The target, a GYD domain-containing protein from Alphaproteobacteria: MIVRFRYGSTNLNRLFELEDNIEAAIKAAHAGEFDGDEIATDGSDGFLYMFGPSADRLFEVVIPVLKTVDFMRGAEVTRKYGPMGKEVQETTTVLPDK

The starting binder, an antibody Fv: VH: QVQLQQSGGGSVKPGGSLKLSCSASGFTVSDYAMSWVRQTPEKRLEWVASMDLNGELNYPDTVKGRFTISRDTVKNIVYLQMSSLRSEDTAMYYCVRLEYYIMYWGQGTTVTVSS VL: DVLLTQTPLSLPVSLGEQASISCRSSQSLTRGKTNKYLEWYLQKPGQSPKLLIYKASTRESGVPDRFSGSGSGTDFTLKISRVEAEDLGIYYCFQTLQVPFTFGGGTKLEIK

Computed backbone of the complex, before any changes:
């Protein structure tokens, strides 16, 4: 599962707190692993990476955590269904702006 | 083509003030995080001010309260207002545009603070 | 604040030799499996600094493959496999984990 978002800040403290909360939620649910981020130095573009046996289960566990912060409004959450290295089915959900 | 043209440097006595200018072309300054980086005579690089995409201002403790980054979005200029200048503020000041990395540097402006 | 300590401060080298520059951070610059908040810049004489390497090991476009970055946690290394005259200048590591962003003290690469 991949989350694309615009953080907008050079101060990563709030992002790191969110990442720690996501990782804790995934571990508590036994839903997979949090794999890390990619973030532009200016915060203009950002990605969170995670994986597990069920993309839908990751989505159910992670979405409530994403909704706890304002910088995830309008984020694009892409669930990928299938094995690594192949063209796979995917679906993208856009989080609400408000 | 992206260019950052700097001006406004010079010599000043301790306690004095200067305002540096960074005129941008090829982009709009409000669309990017803008920063100032200085290089001391000892060739140390120091980040001294930034304005992020949300308009939030950040300064290290060494200049906080003495330096102010600002912009004029009509003229497409970024400023560094420096006050209460000290000899340790003597440096080459670079205007920079942040993106994923520091991709664009101005030509640099020399500031000398001496009694 | 994140302190970056570079060693050596001056690195005399003969052309064609390997050069190795160390950057040590006061805090881990690694989060998760994929991200490292460390970059390397080269300032050639009379020029502004230019990006060489980001995410500790990824070369910027146009950077020769004789440049390689490595490391994780608090310890990072830049290597130049065969030094050329155009590689001379001051190398800086730079961290983006925490504001204020900070540079290492610089390593001057110069000819013996």
């Amino acid at each position: 599962m991949i989350v694309r978002f615009r953080y907008g800040s050079t101060n990563l403290n709030r992002l790191f707190e969110l990442e720690d909360n996501i990782e804790a939620a995934i571990k508590a649910a036994h839903a997979g692993e949090f794999d890390g981020d990619e973030i532009a130095t200016d915060g203009s573009d950002g990605f969170l990476y995670m994986f597990g046996p069920s993309a839908d289960r990751l989505f159910e566990v992670v979405i409530p955590v994403l909704k706890t912060v304002d910088f995830m409004r309008g984020a694009e959450v892409t669930r990928k269904y299938g094995p690594m290295g192949k063209e796979v089915q995917e679906t993208t959900t856009v989080l609400p702006d408000k | 083509q992206v260019q950052l043209q700097q001006s406004g440097g010079g010599s000043v006595k301790p306690g004095g003030s200067l305002k540096l200018s960074c005129s941008a072309s090829g982009f709009t300054v409000s669309d990017y995080a803008m920063s100032w980086v200085r290089q001391t005579p000892e060739k140390r690089l120091e980040w001294v001010a930034s304005m992020d995409l949300n308009g939030e201002l950040n300064y290290p403790d060494t200049v906080k309260g003495r330096f102010t980054i600002s912009r004029d979005t009509v003229k497409n200029i970024v400023y560094l207002q420096m006050s209460s200048l000290r000899s340790e503020d003597t440096a080459m000041y670079y205007c920079v545009r942040l993106e994923y990395y520091i991709m664009y540097w101005g030509q640099g402006t020399t500031v000398t603070v001496s009694s | 604040d994140v302190l970056l300590t570079q060693t050596p401060l001056s690195l005399p080298v003969s052309l064609g030799e390997q050069a190795s520059i160390s950057c040590r951070s006061s805090q881990s610059l690694t989060r998760g499996k994929t991200n490292k908040y460390l970059e390397w810049y080269l300032q050639k004489p009379g020029q502004s600094p230019k990006l060489l390497i980001y995410k500790a090991s990824t070369r910027e476009s146009g950077v020769p493959d004789r440049f390689s970055g490595s490391g994780s946690g608090t310890d990072f290394t830049l290597k130049i496999s065969r030094v050329e005259a155009e590689d001379l200048g001051i190398y800086y590591c730079f961290q983006t984990l925490q504001v204020p962003f900070t540079f290492g003290g610089g390593t001057k690469l110069e000819i013996k």

The site is rich in acidic residues. A target helix presents Glu19 and Asp20 beside hydrophobic Leu12 and Phe16, and a strand carries Glu33, Asp35, Asp37 and Glu38. The light chain faces both, mainly through CDR-L1. The heavy chain and CDR-L3 meet two target loops, around Gly8 to Asn11 and Ala40 to Ser44.

Binder residues carry the prefix H: or L: for the heavy or light chain, and target residues carry none. Numbering is sequential along each chain. Every structure and binding outcome here is computed, and none is measured. Each round mutates the best design so far, called the template.

In round 1, the modeled complex suggests that L:Arg31Glu, L:Asn35Tyr and L:Tyr37Leu together greatly loosen binding. In the template, L:Arg31 forms salt bridges with Glu19 and Asp20, L:Asn35 and L:Tyr37 both hydrogen-bond to Asp37, and the tyrosine ring rests against Leu12 and Phe16. The mutant cannot be placed reliably on the target, so its contacts are unknown. A glutamate facing two carboxylates is a plausible cause, but the three effects cannot be separated.

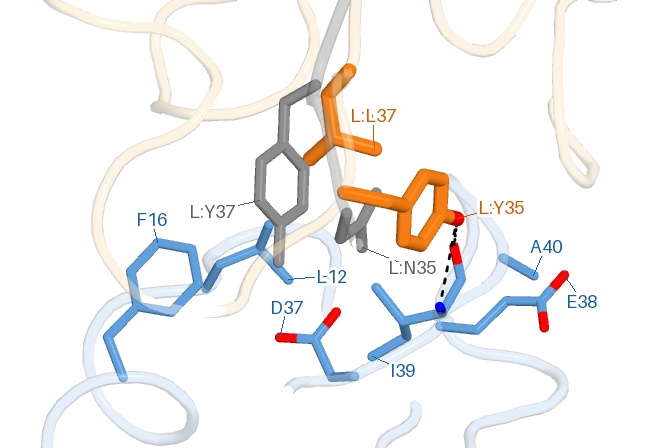
L:Asn35Tyr and L:Tyr37Leu near Leu12, Phe16 and Asp37, with old side chains in gray, new ones in orange and target residues in blue. Only one of the repeated predictions is pictured each time, with dashes for its possible hydrogen bonds; the description keeps to bonds found in a majority of the models.

Round 2 tests L:Lys33Arg, and the predicted verdict is neutral. The lysine forms a salt bridge with Glu33, whereas the arginine pairs with Asp35, and both keep a backbone hydrogen bond to Asp35. One charge pair apparently substitutes for the other, and the template keeps its lysine.

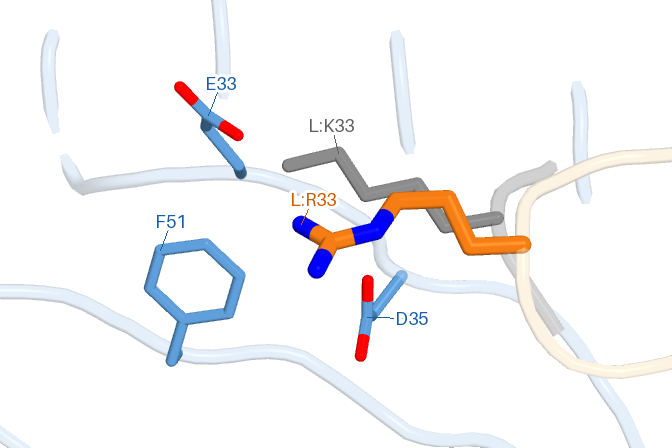
L:Lys33Arg with target Glu33, Asp35 and Phe51.

If H:Ala33Arg, L:Thr96Asn and L:Val99Asn are introduced, as in round 3, binding is predicted to weaken sharply. The original side chains are small and lie against the target loops: H:Ala33 at Asp42, L:Thr96 at Thr41, and L:Val99 at Thr10 and Asn11. The mutant yields no trustworthy binding geometry. Arginine may be too bulky here despite the nearby negative charge, or the asparagines may pack poorly. All three mutations are dropped.

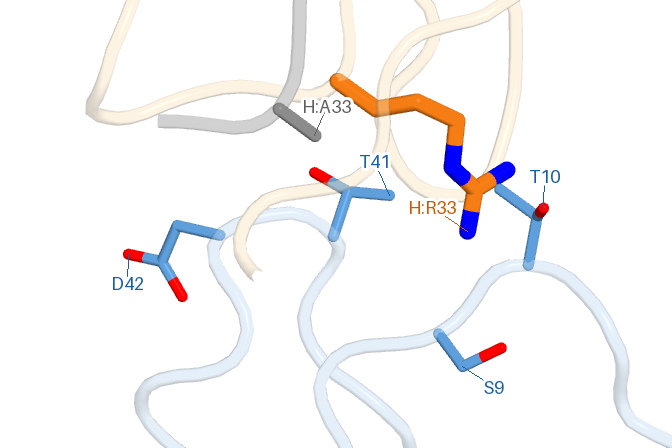
H:Ala33Arg with target Ser9, Thr10, Thr41 and Asp42.

With L:Gly32Lys, L:Asn35Ser and L:Val99Leu in round 4, the binder is expected to bind much more tightly. Where glycine only grazes Asp35, L:Lys32 lies along Glu19, Glu23, Phe34 and Gly36 and forms salt bridges with Asp20 and Glu23. L:Ser35 hydrogen-bonds to the backbone of Asp37 instead of its side chain, and L:Leu99 keeps the Asn11 contact but loses Thr10. A few other contacts also lapse. Adding a long, positive side chain beside an acidic helix is the likeliest source of the gain, although this round alone cannot show that. All three mutations enter the template.

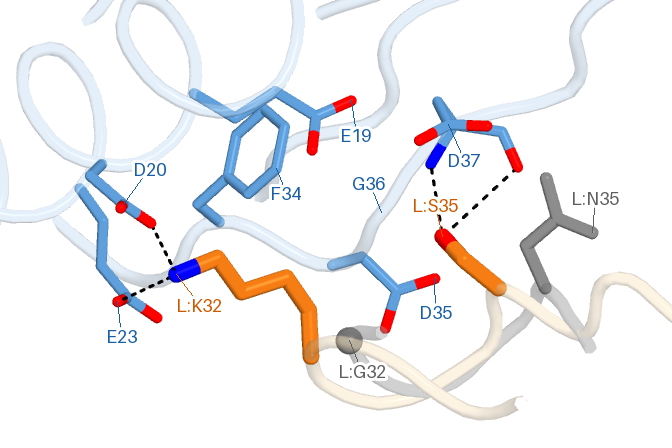
L:Gly32Lys and L:Asn35Ser with target Glu19, Asp20, Glu23 and Phe34 through Asp37.

In round 5, the model suggests that H:Leu98Ile leaves binding about the same. In this template the leucine only brushes Thr10, Thr41 and Asp42. Isoleucine settles against Thr41, as does L:Thr96, but the extra packing brings no clear benefit. The position seems to accept either shape at this size, and leucine stays.

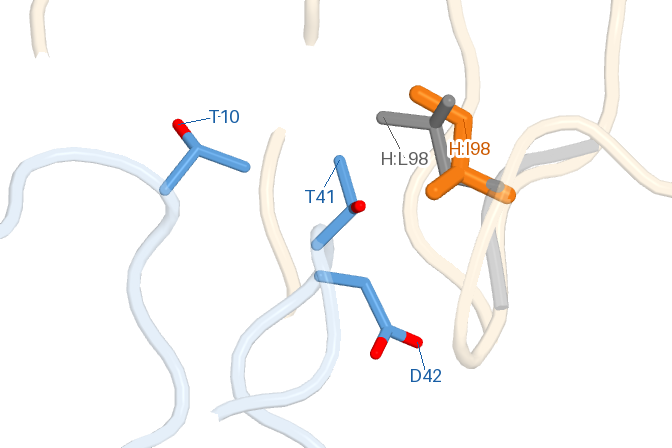
H:Leu98Ile with target Thr10, Thr41 and Asp42.

Round 6 tests H:Leu98Ala, and the predicted verdict is a loss. Alanine itself contacts Thr41, but L:Phe101 no longer does. Since leucine and isoleucine perform alike, hydrophobic bulk at H:98 may matter by supporting the neighboring side chains around Thr41. The template is unchanged.

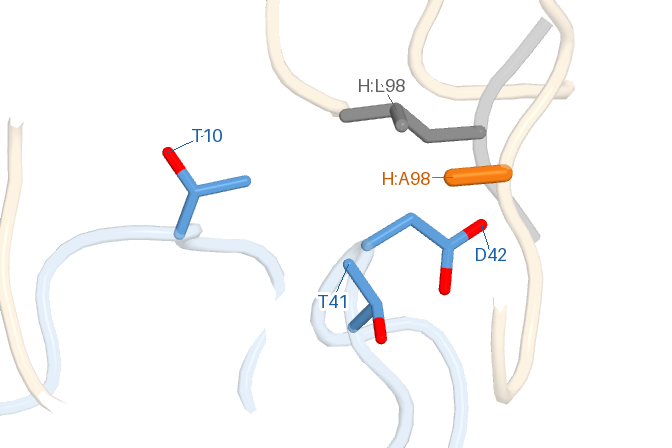
H:Leu98Ala with target Thr10, Thr41 and Asp42.

If H:Tyr100Leu is introduced, as in round 7, binding is predicted to weaken. The tyrosine lies against Ile39, Ala40 and Asp45 and hydrogen-bonds to Asp45. Leucine preserves the backbone hydrogen bonds to Thr41, but of those side-chain contacts it keeps only Ala40. It probably takes up room without replacing what the ring and hydroxyl supply, and new CDR-H2 contacts with Gly8 do not make up the difference. The mutation is set aside.

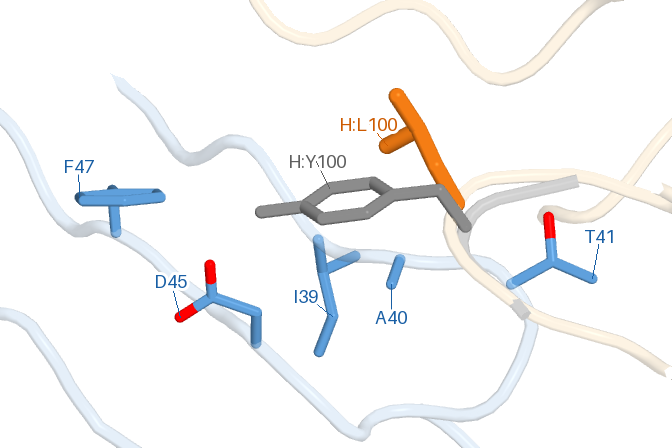
H:Tyr100Leu with target Ile39, Ala40, Thr41 and Asp45.

With L:Glu39His in round 8, the binder is expected to bind far less tightly. The glutamate has only a marginal contact with Thr41, and histidine has no stable one, so local contacts do not explain so large a loss. The whole binder shifts, however, gaining a hydrogen bond to Arg6 and losing the packing of H:Ala33 against Asp42. L:Glu39 may help hold the binding loops in position, and it remains in the template.

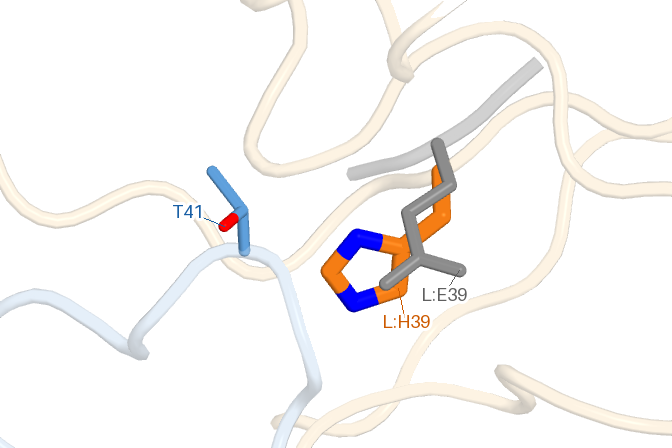
L:Glu39His with target Thr41.

In round 9, the modeled complex suggests that L:Arg31Lys loosens binding. Arginine bridges to both Glu19 and Asp20 and hydrogen-bonds to the backbone of Phe16. Lysine still leans on Phe16 but makes none of these polar contacts. Positive charge alone thus appears insufficient, probably because only the longer arginine, with its broad guanidinium group, reaches these acceptors together. Arginine is retained.

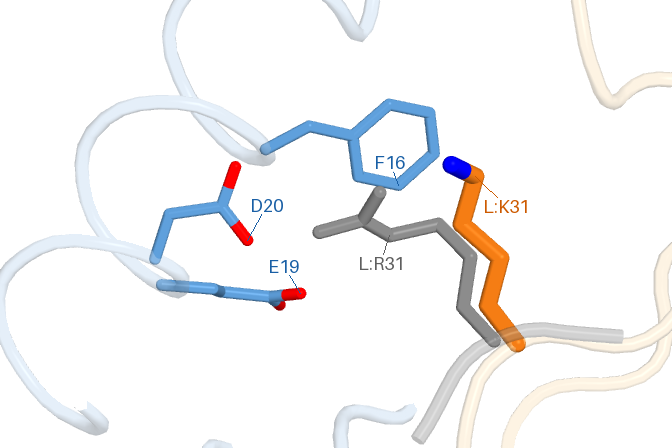
L:Arg31Lys with target Phe16, Glu19 and Asp20.

Round 10 tests the reversion L:Lys32Gly, and the predicted verdict is a loss. The salt bridges to Asp20 and Glu23 disappear, leaving only glancing contact with Asp35 and Gly36. This isolates one mutation from round 4 and shows that the lysine contributes, though not necessarily the whole gain. It stays in the template.

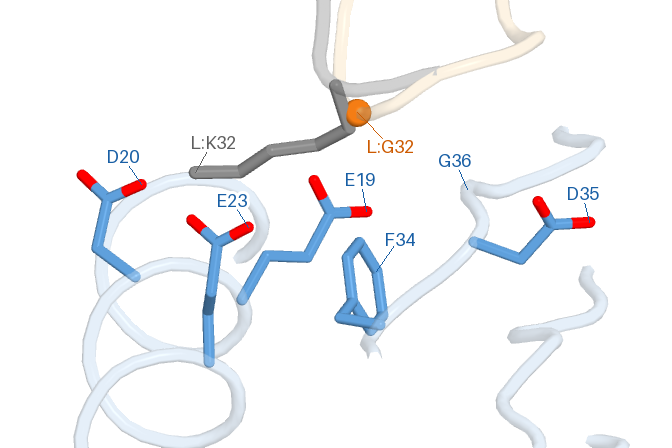
L:Lys32Gly with target Asp20, Glu23, Asp35 and Gly36.

If L:Thr34Ser is introduced, as in round 11, binding is predicted to improve. Serine keeps the threonine's hydrogen bonds to the Asp35 backbone and adds one to its side chain. Removing the methyl group plausibly lets the hydroxyl turn toward the carboxylate. The gain comes even though H:Asn54 loses its hydrogen bond to Gly8, and L:Ser34 joins the template.

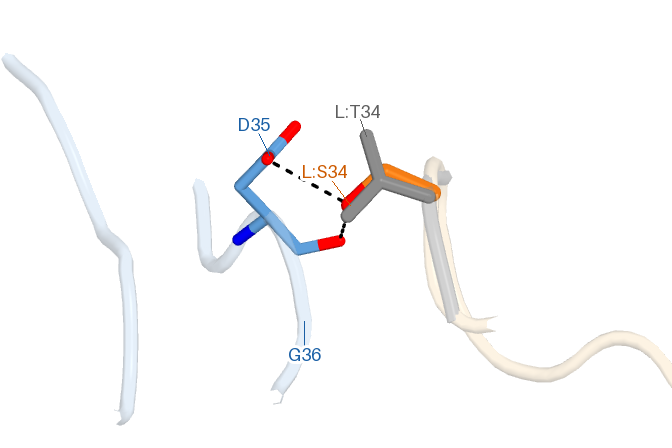
L:Thr34Ser with target Asp35 and Gly36.

With H:Tyr100Gly in round 12, the binder is expected to bind more tightly. The tyrosine's contacts with Ala40 and Asp45 are lost, but the glycine backbone hydrogen-bonds to Asp42 as well as Thr41. Neighboring H:Tyr101 now packs against Ile39 and hydrogen-bonds to its backbone, and L:Tyr37 also reaches Ile39. Compare round 7: leucine gives up tyrosine's contacts while remaining bulky, whereas glycine may offer enough room and flexibility for CDR-H3 to seat differently. The glycine is carried forward.

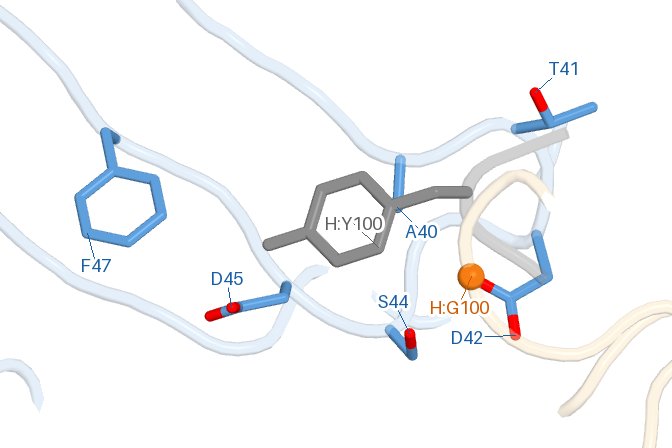
H:Tyr100Gly with target Ala40, Thr41, Asp42 and Asp45.

In round 13, the model suggests that L:Lys32Gly loosens binding in the updated template too. Again the bridges to Asp20 and Glu23 vanish, and this time H:Tyr101 also loses its hold on Ile39. Added contacts between L:Ser35 and Asp37 do not compensate. The lysine, now supported in two backgrounds, is kept.

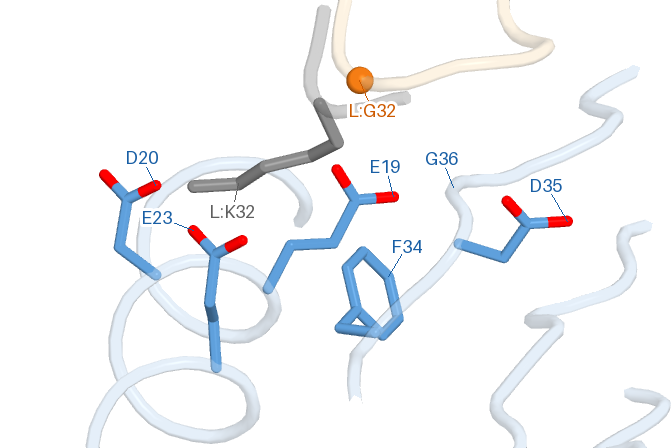
L:Lys32Gly with target Glu19, Asp20, Glu23 and Phe34.

Round 14 tests H:Asn54Tyr, L:Phe94Trp and L:Phe101Leu together, and the predicted verdict is a loss. H:Tyr54 adds Tyr7 to the existing Gly8 contact, while either ring at L:94 scarcely reaches Thr41. L:Leu101 loses the phenylalanine's packing against Thr10 and Thr41, and H:Leu98 also loses Thr41. Poorer packing around that threonine would echo round 6, but no single mutation can be blamed. None is adopted.

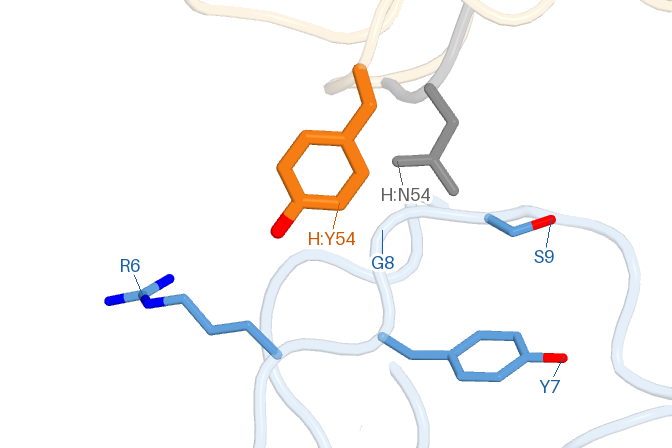
H:Asn54Tyr with target Arg6, Tyr7, Gly8 and Ser9.

If H:Asp52Leu, H:Asn58Leu and H:Gly100Tyr are introduced, as in round 15, binding is predicted to weaken greatly. H:Leu52 trades a hydrogen bond to Ser9 for packing against Thr10, and H:58 remains peripheral. The restored tyrosine spreads over Glu38, Ile39, Ala40, Asp45 and Phe47, yet H:Leu53 loses its contacts with Gly8 and Ser44. A richly connected side chain therefore does not guarantee a better interface. Undoing round 12 and disturbing CDR-H2 may both contribute, and the template stands.

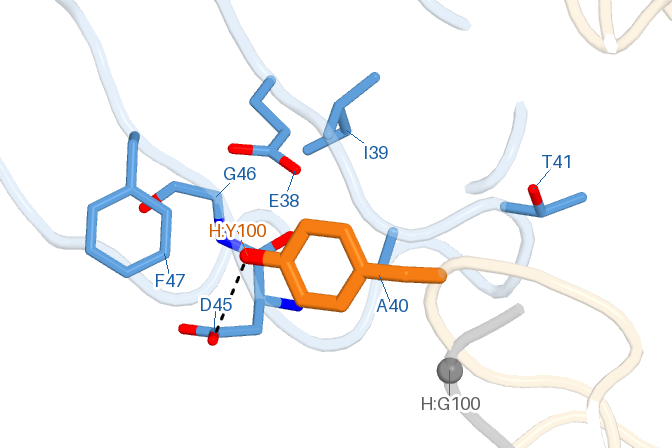
H:Gly100Tyr with target Glu38 through Thr41 and Asp45 through Phe47.

The best design overall is the template from round 12: VH: QVQLQQSGGGSVKPGGSLKLSCSASGFTVSDYAMSWVRQTPEKRLEWVASMDLNGELNYPDTVKGRFTISRDTVKNIVYLQMSSLRSEDTAMYYCVRLEGYIMYWGQGTTVTVSS VL: DVLLTQTPLSLPVSLGEQASISCRSSQSLTRKKSSKYLEWYLQKPGQSPKLLIYKASTRESGVPDRFSGSGSGTDFTLKISRVEAEDLGIYYCFQTLQLPFTFGGGTKLEIK

It carries H:Tyr100Gly, L:Gly32Lys, L:Thr34Ser, L:Asn35Ser and L:Val99Leu. Its interface is modeled with confidence, and it is predicted to bind far more tightly than the starting Fv.

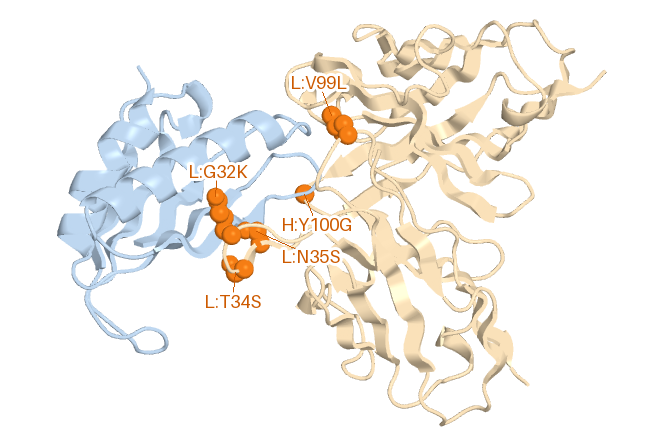
The final complex, with the target in pale blue, the binder in pale orange and the side chains that differ from the start as orange spheres.

Against this target, the predictions favor a CDR-L1 that meets the acidic helix with long, positive side chains: arginine at L:31 for Glu19 and Asp20, and lysine at L:32 for Asp20 and Glu23. Along the strand, either lysine or arginine serves at L:33, and serine is preferred to threonine at L:34. The best design also uses L:Ser35 and L:Tyr37 to hydrogen-bond with Asp37, with the tyrosine covering Leu12 and Phe16, although neither position is tested alone.

At the Thr41 and Asp42 loop, the predictions favor backbone hydrogen bonding through glycine at H:100, with H:Tyr101 against Ile39, a leucine-sized hydrophobe at H:98 and glutamate retained at L:39. They disfavor lysine at L:31, glycine at L:32, histidine at L:39, alanine at H:98 and leucine at H:100. More tentatively, since the evidence comes from combined mutations, they argue against a negative charge at L:31, a bulky residue at H:33, and the replacement of H:Asp52 or L:Phe101.